Scientist: This site offers a strand edge whose backbone can take hydrogen bonds, amid a mix of lysines, histidines and hydrophobic side chains. How does one small protein satisfy all that? The target is 1-(5-phosphoribosyl)-5-((5-phosphoribosylamino)methylideneamino)imidazole-4-carboxamide isomerase from Pseudomonadota.

Its sequence is: MKNTAPTKVHLHKKSKILNIAFAHKSYQLPAEFLRVHSPSAEAQGYDQVVLVTGKMDVGIKELELSGNYGIRITFDDGHDTGIFTWNYLADLGENQKALWDTYLKKLEEENQSRDPHTQPLFFTPQSP

The starting 67-residue minibinder is: MLSRKEEVEELIKFLKEYAKKKGYRFEEIGIDDGDYSNIRVYLENDEEIIIIPFGDNPLEKAKKELQ

Backbone model:
Amino acid sequence: MKNTAPTKVHLHKKSKILNIAFAHKSYQLPAEFLRVHSPSAEAQGYDQVVLVTGKMDVGIKELELSGNYGIRITFDDGHDTGIFTWNYLADLGENQKALWDTYLKKLEEENQSRDPHTQPLFFTPQSP
Amino acid sequence: MLSRKEEVEELIKFLKEYAKKKGYRFEEIGIDDGDYSNIRVYLENDEEIIIIPFGDNPLEKAKKELQ
């Protein structure tokens, strides 16, 4: 994978999608996906430190270029310590499906949820 | 392009017109050492944020990316 600055970074605030366009490929990265893979202490090189849960409704509040090498993303849940390098964003984009599937499997294995407001389905009947 | 200054002046004109047409707040950013080598664009409104990290040939890149 090449560490190359994108040609455009485009945040869609309502859909909570960050579109990153590199010269030859672009990615659409949901805010929740970025939040749970943030390079903060929660996710930084430490696969098993903390499983981030309850973030399905998280959005992105601000974007700030960090030098020439990446962006700081400020999420609307108050998390603002993540600097996403262009290389890391490209890696996330290239592995998006596999990383997301792994995350969902970990949630299921730990009886956790993406939903910040609901109890586990085993205890709460739901209406259609 | 004949000069960097002329290219940057055309870039700013293009971006101001684009921002006005689309209803964006426009900010020109951040010329390291005053030589225009690190020109960056933030365009923001209530629905979106667009950032273009420029390098060489910023006018051409802006026109391509901001269709």
């Amino acid at each position: 994978m090449k560490n190359t600055a994108p040609t455009k970074v485009h945040l869609h605030k309502k859909s909570k999608i960050l579109n990153i366009a590199f010269a030859h490929k672009s990615y659409q990265l949901p805010a929740e996906f970025l939040r749970v893979h943030s390079p903060s202490a929660e996710a930084q090189g430490y696969d098993q430190v903390v499983l981030v849960t309850g973030k399905m409704d998280v959005g992105i509040k601000e974007l700030e270029l960090s030098g020439n090498y990446g962006i700081r993303i400020t999420f609307d849940d108050g998390h603002d310590t993540g600097i996403f390098t262009w290389n890391y964003l490209a890696d996330l984009g290239e592995n998006q499906k596999a990383l997301w599937d792994t995350y969902l499997k970990k949630l299921e294995e730990e009886n956790q949820s993406r939903d910040p407001h609901t109890q586990p389905l085993f205890f709460t009947p739901q209406s259609p | 392009m004949l000069s960097r200054k002329e290219e940057v002046e055309e870039l700013i004109k293009f971006l101001k017109e684009y921002a006005k047409k689309k209803g964006y707040r426009f900010e020109e950013i951040g010329i390291d050492d005053g030589d225009y080598s690190n020109i960056r664009v933030y365009l923001e409104n209530d629905e979106e944020i667009i950032i273009i990290p420029f390098g060489d040939n910023p006018l051409e890149k802006a026109k391509k990316e901001l269709q």

Colleague: All the structures and binding outcomes here are computed, and none is measured. The binder lays its third strand along the target's edge, with I51, I49 and loop residue E47 making backbone hydrogen bonds to target V9, L11 and K13, respectively. Each variant is built on and compared with the template, meaning the best design so far.

Scientist: What happens with Y42Q+N45A+E48N+I51Q, in the second and third strands?

Colleague: It is far inferior by the score. In the template, Y42 grazes target L63, N45 hydrogen-bonds to target K13, E48 to target H10, and I51 rests against target L63 and L65. The variant cannot be placed reliably. A polar glutamine may suit those leucines poorly, but no swap is isolated.

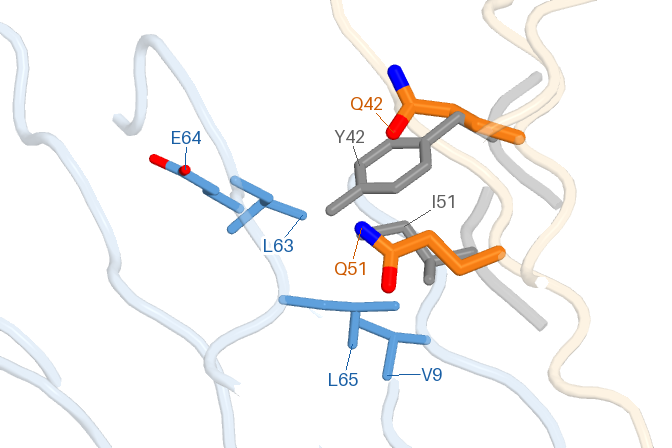
I51Q and Y42Q overlaid on the template's pose, with old side chains gray, new ones orange, and target V9, L63, E64 and L65 blue. Dashes in these pictures mark polar contacts in a single prediction; the text follows the consensus of the predictions, so the two can differ.

Scientist: And I49E+I50K+I51Y+P53Q, all in the third strand?

Colleague: By the score, that is inferior. The three isoleucines cover target K8, H10, L11, K13, L63 and L65, while P53 makes only glancing contact. The variant's position is uncertain. Replacing β-branched hydrophobic residues plausibly costs both strand stability and nonpolar contact.

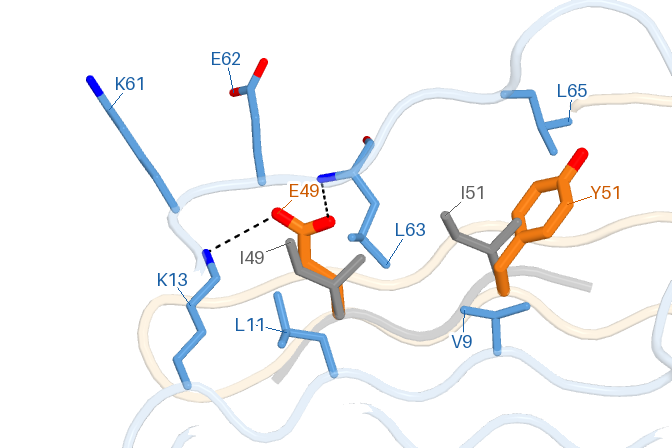
I49E and I51Y, with target V9, L11, K13, L63 and L65.

Scientist: What about L11F, in the binder's first helix?

Colleague: It is superior by the score and becomes the template. Neither side chain touches the target consistently, although binder P53 now settles against target T7. The larger ring may adjust the binder's own packing, but direct contacts don't explain the gain.

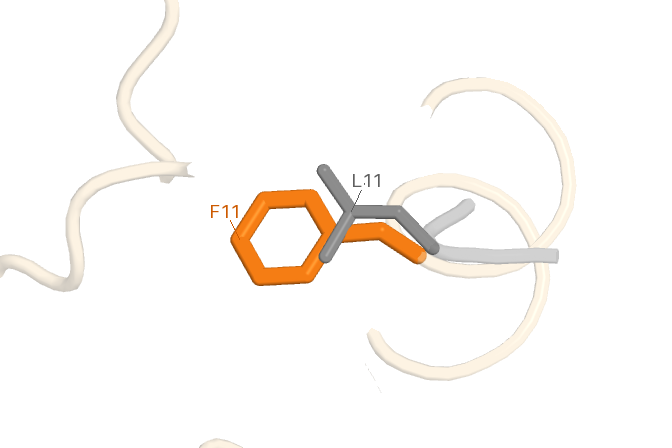
Binder L11F, with no target residue near enough to draw.

Scientist: How does I29V+N38L+E48D+E65Y fare?

Colleague: It comes out inferior by the score. The shorter V29 loses target L65, and L38 gives up a hydrogen bond to target N68. In the second helix, Y65 still lies against target K8 but cannot form glutamate's salt bridge. D48 keeps its contacts with target H10, while P53 leaves target T7. Any of those losses could contribute.

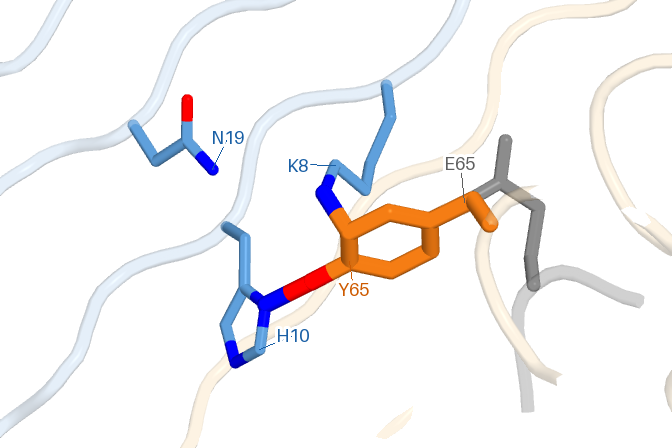
E65Y, with target K8, H10 and N19.

Scientist: What does E44W do in the second strand?

Colleague: This swap is inferior by the score. E44 forms a salt bridge with target K13, whereas the tryptophan lies against target E64 and L65 in a different binding pose. Trading the charge for a large ring apparently favors another arrangement.

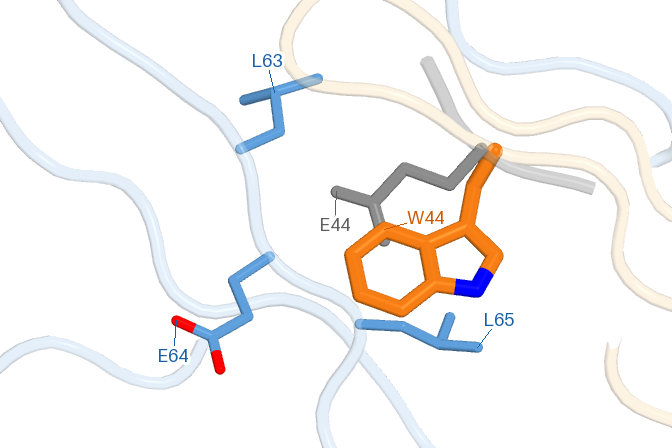
E44W, with the old binder overlaid on the new pose, beside target L63, E64 and L65.

Scientist: And I49D, in the third strand?

Colleague: Far inferior by the score. The isoleucine nestles among target L11, K13 and L63. Aspartate keeps the backbone pairing, forms a salt bridge with target K13 and hydrogen-bonds to target L63's backbone. However, binder E44 loses its own bridge to that lysine, and binder N38 loses target N68. The new polar bonds probably cannot repay stripping water from a charge in a hydrophobic spot.

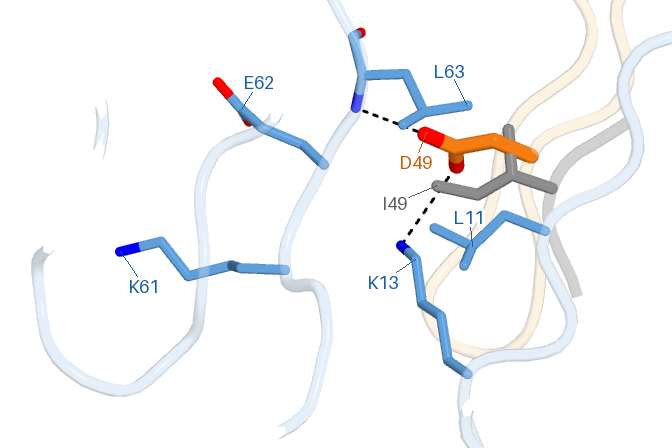
I49D, with target L11, K13, K61, E62 and L63.

Scientist: What comes of N38T+E48K+I49N+I51V?

Colleague: The combination is far inferior by the score. It replaces the hydrogen-bond partners of target N68 and H10, along with isoleucines touching target V9, L11 and L63. No dependable pose emerges, so the contacts cannot apportion the blame.

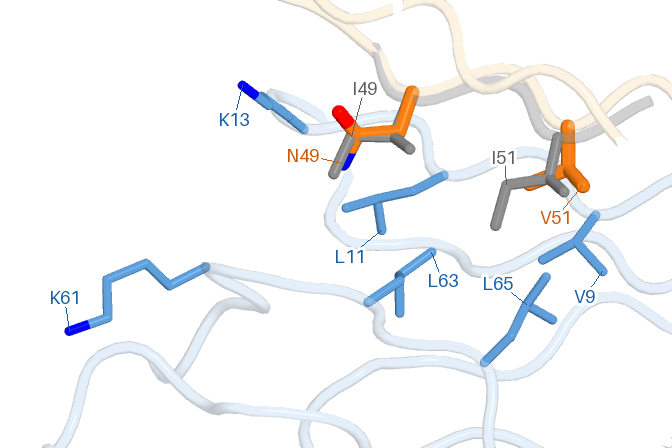
I49N and I51V overlaid on the template's pose, with target V9, L11, K13, L63 and L65.

Scientist: What about E47D, in the loop before the third strand?

Colleague: It is about level by the score, so the template stays. The shorter acid keeps the backbone bond to target K13 and adds a salt bridge with target K14. Binder R40 gains a hydrogen bond to target G67's backbone, while P53 loses target T7. These changes may offset each other.

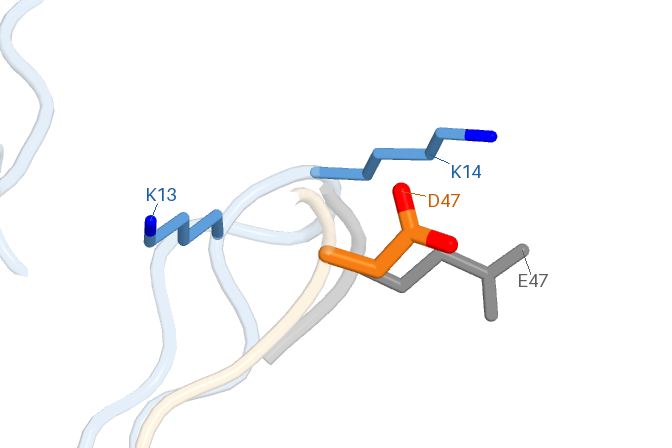
E47D, with target K13 and K14.

Scientist: And E48K alone?

Colleague: By the score, it is far inferior. E48 leans on target H10 and hydrogen-bonds to it, but with lysine the binder has no reliable placement. A likely cause is repulsion from a target stretch already carrying K8, K13 and K14.

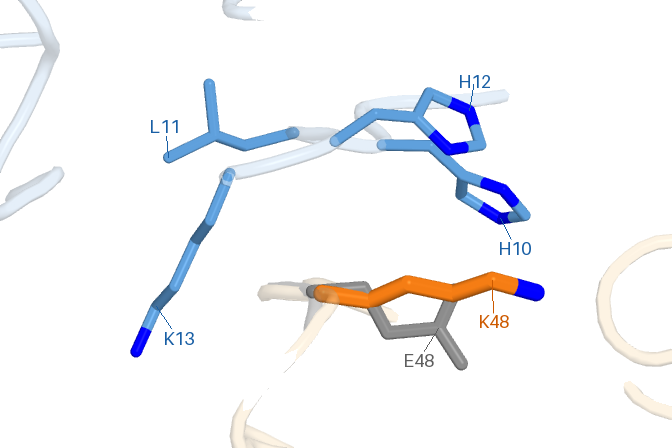
E48K, with target H10, L11, H12 and K13.

Scientist: How does E48W compare with the template?

Colleague: It is roughly equal by the score and is not kept. Tryptophan only brushes target H10, L11 and K13, while binder N38 gains contact with target N68. The glutamate's hydrogen bond therefore seems dispensable, which suggests that lysine's trouble is its charge.

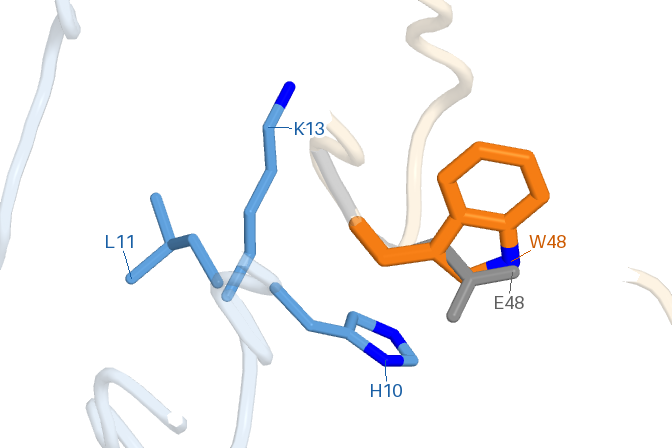
E48W, with target H10, L11 and K13.

Scientist: And E48P?

Colleague: That variant is far inferior by the score. In place of a defined contact with target H10, there is no trustworthy pose. Proline lacks an amide hydrogen and restricts the backbone, so it probably distorts the strand between binder residues 47 and 49, which both pair with the target.

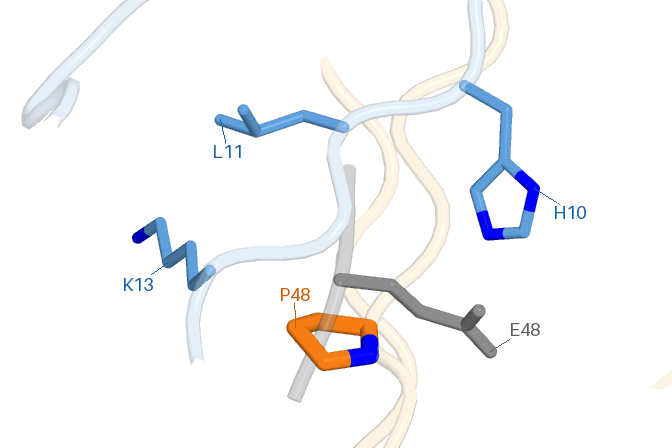
E48P, with target H10, L11 and K13.

Scientist: What does P53F do, farther along that strand?

Colleague: It is superior by the score and joins L11F in the template. Proline rests only on target T7. Phenylalanine spreads across target A5, P6, T7, K8, V9, L65 and W86, and makes a backbone hydrogen bond with T7, which binder N57 now touches too. The gain plausibly comes from both burying the ring and freeing an amide to extend the strand pairing.

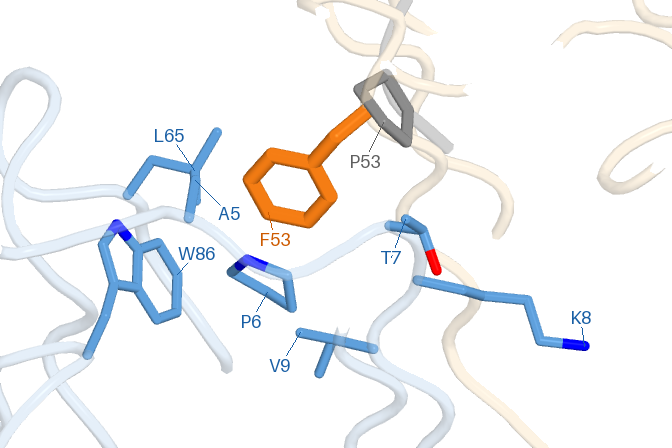
P53F, with target A5, P6, T7, K8, V9, L65 and W86.

Scientist: What about K61Q, in the binder's second helix?

Colleague: The result is inferior by the score. The lysine hydrogen-bonds to the backbone of target A23, whereas glutamine finds no lasting partner. Binder F53 also loses target K8, and N57 loses target T7. Lysine's longer reach may help steady this end of the interface.

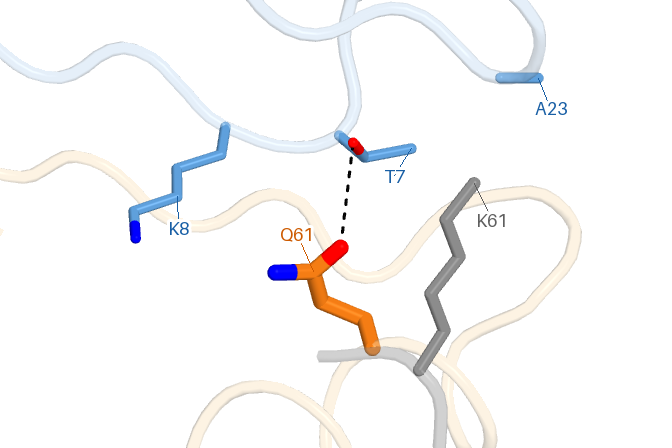
K61Q, with target T7, K8 and A23.

Scientist: And M1N+E28V+I31N+E47D?

Colleague: Superior by the score, so all four enter the template. Binder positions 1, 28 and 31 have no persistent target contact before or after. D47 again bridges to target K14. Binder R40, I51 and I52 gain target G67, V9 and K8, respectively, while F53 loses target L65 and N57 loses target T7. Since E47D alone is level on an earlier template, no single swap can take the credit.

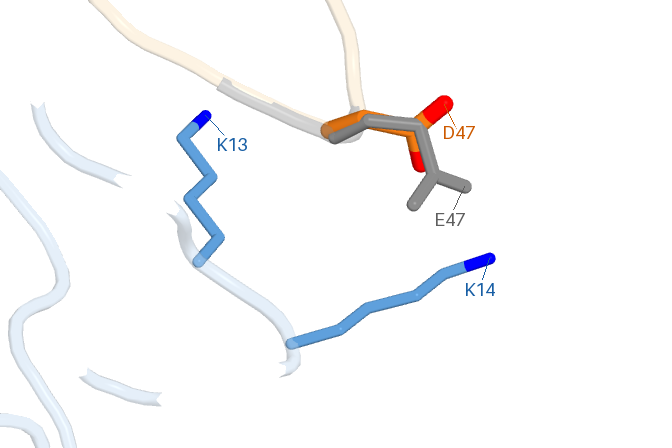
E47D, beside target K13 and K14.

Scientist: How does Y42F fare in the second strand?

Colleague: It about ties by the score, leaving the template unchanged. Tyrosine skims target L63, while phenylalanine, lacking the hydroxyl, sits against target L65. That nonpolar contact may balance the bonds lost from binder R40 to target G67 and from binder E44 and N45 to target K13.

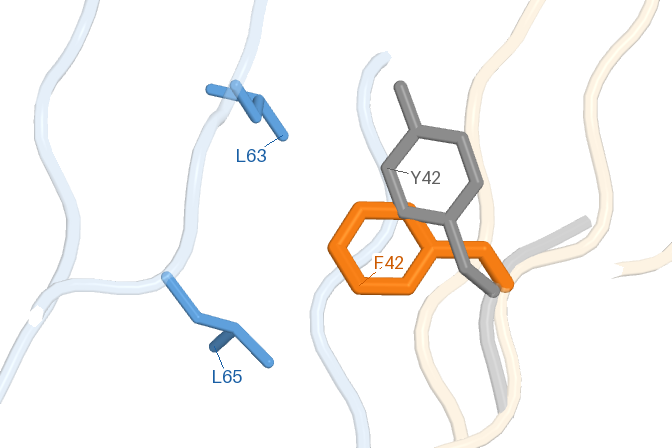
Y42F, with target L63 and L65.

Scientist: What happens with I51W, in the third strand?

Colleague: It proves far inferior by the score. Isoleucine touches target V9 and L65. Tryptophan keeps both and the backbone bond, and also reaches target L63, E64 and I71. Yet binder I29, R40 and F53 lose target L65, G67 and A5, respectively, although F53 regains target L65. The bulky ring may displace its neighbors, but the contacts hardly explain so large a drop.

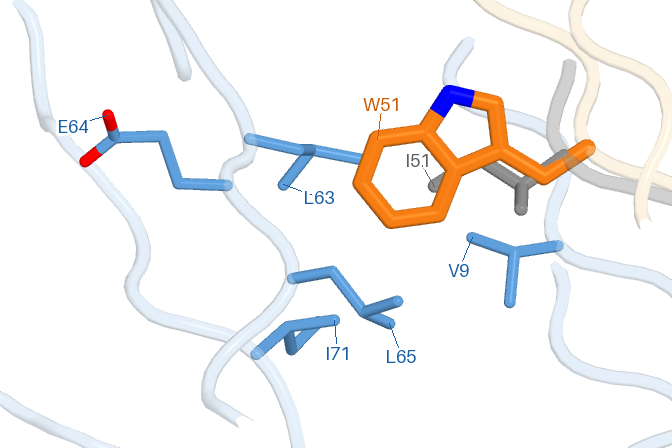
I51W, with target V9, L63, E64, L65 and I71.

Scientist: And G55T, in the loop after that strand?

Colleague: Essentially unchanged by the score, and not adopted. Glycine has no regular target contact, and threonine merely grazes target T7, while binder R40 loses its bond to target G67. The added side chain seems to offer little.

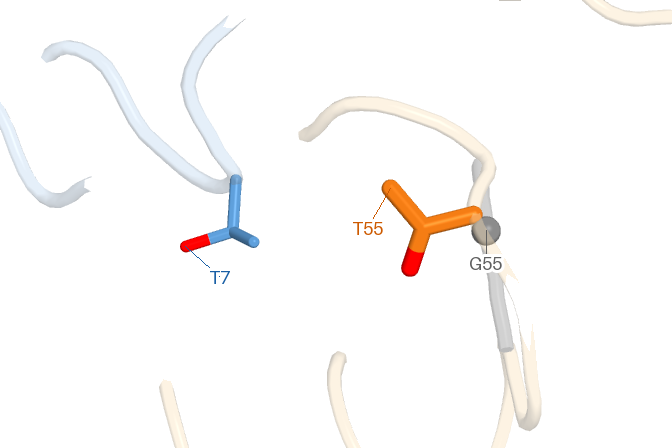
G55T, with target T7.

Scientist: Which design is best overall?

Colleague: The one carrying M1N+L11F+E28V+I31N+E47D+P53F. It is far superior to the start by the score, and its interface is predicted with confidence.

Its sequence is: NLSRKEEVEEFIKFLKEYAKKKGYRFEVIGNDDGDYSNIRVYLENDDEIIIIFFGDNPLEKAKKELQ

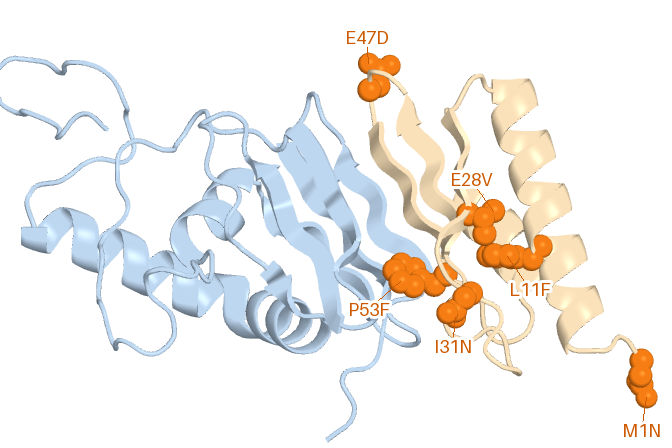
The final complex, with the target pale blue, the binder pale orange, and side chains that differ from the start as orange spheres.

Scientist: So what does this target want from a binder?

Colleague: The predictions favor extended backbone pairing, from binder positions 47, 49, 51 and 53 to target K13, L11, V9 and T7. They favor isoleucine at 49 and 51 against the target's leucines and valine, and phenylalanine at 53 reaching target W86. Around that core, the preferred design has acids at 44, 47 and 65 facing target lysines, though only 44 shows a benefit in isolation. Binder K61 and F11 are also favored, the latter apparently indirectly.

Position 48 accepts glutamate or tryptophan, but the predictions argue against lysine or proline there, an acid at 49, and tryptophan at 44 or 51. Extra contacts alone do not ensure better predicted binding, so each side chain should suit the space and polarity around it.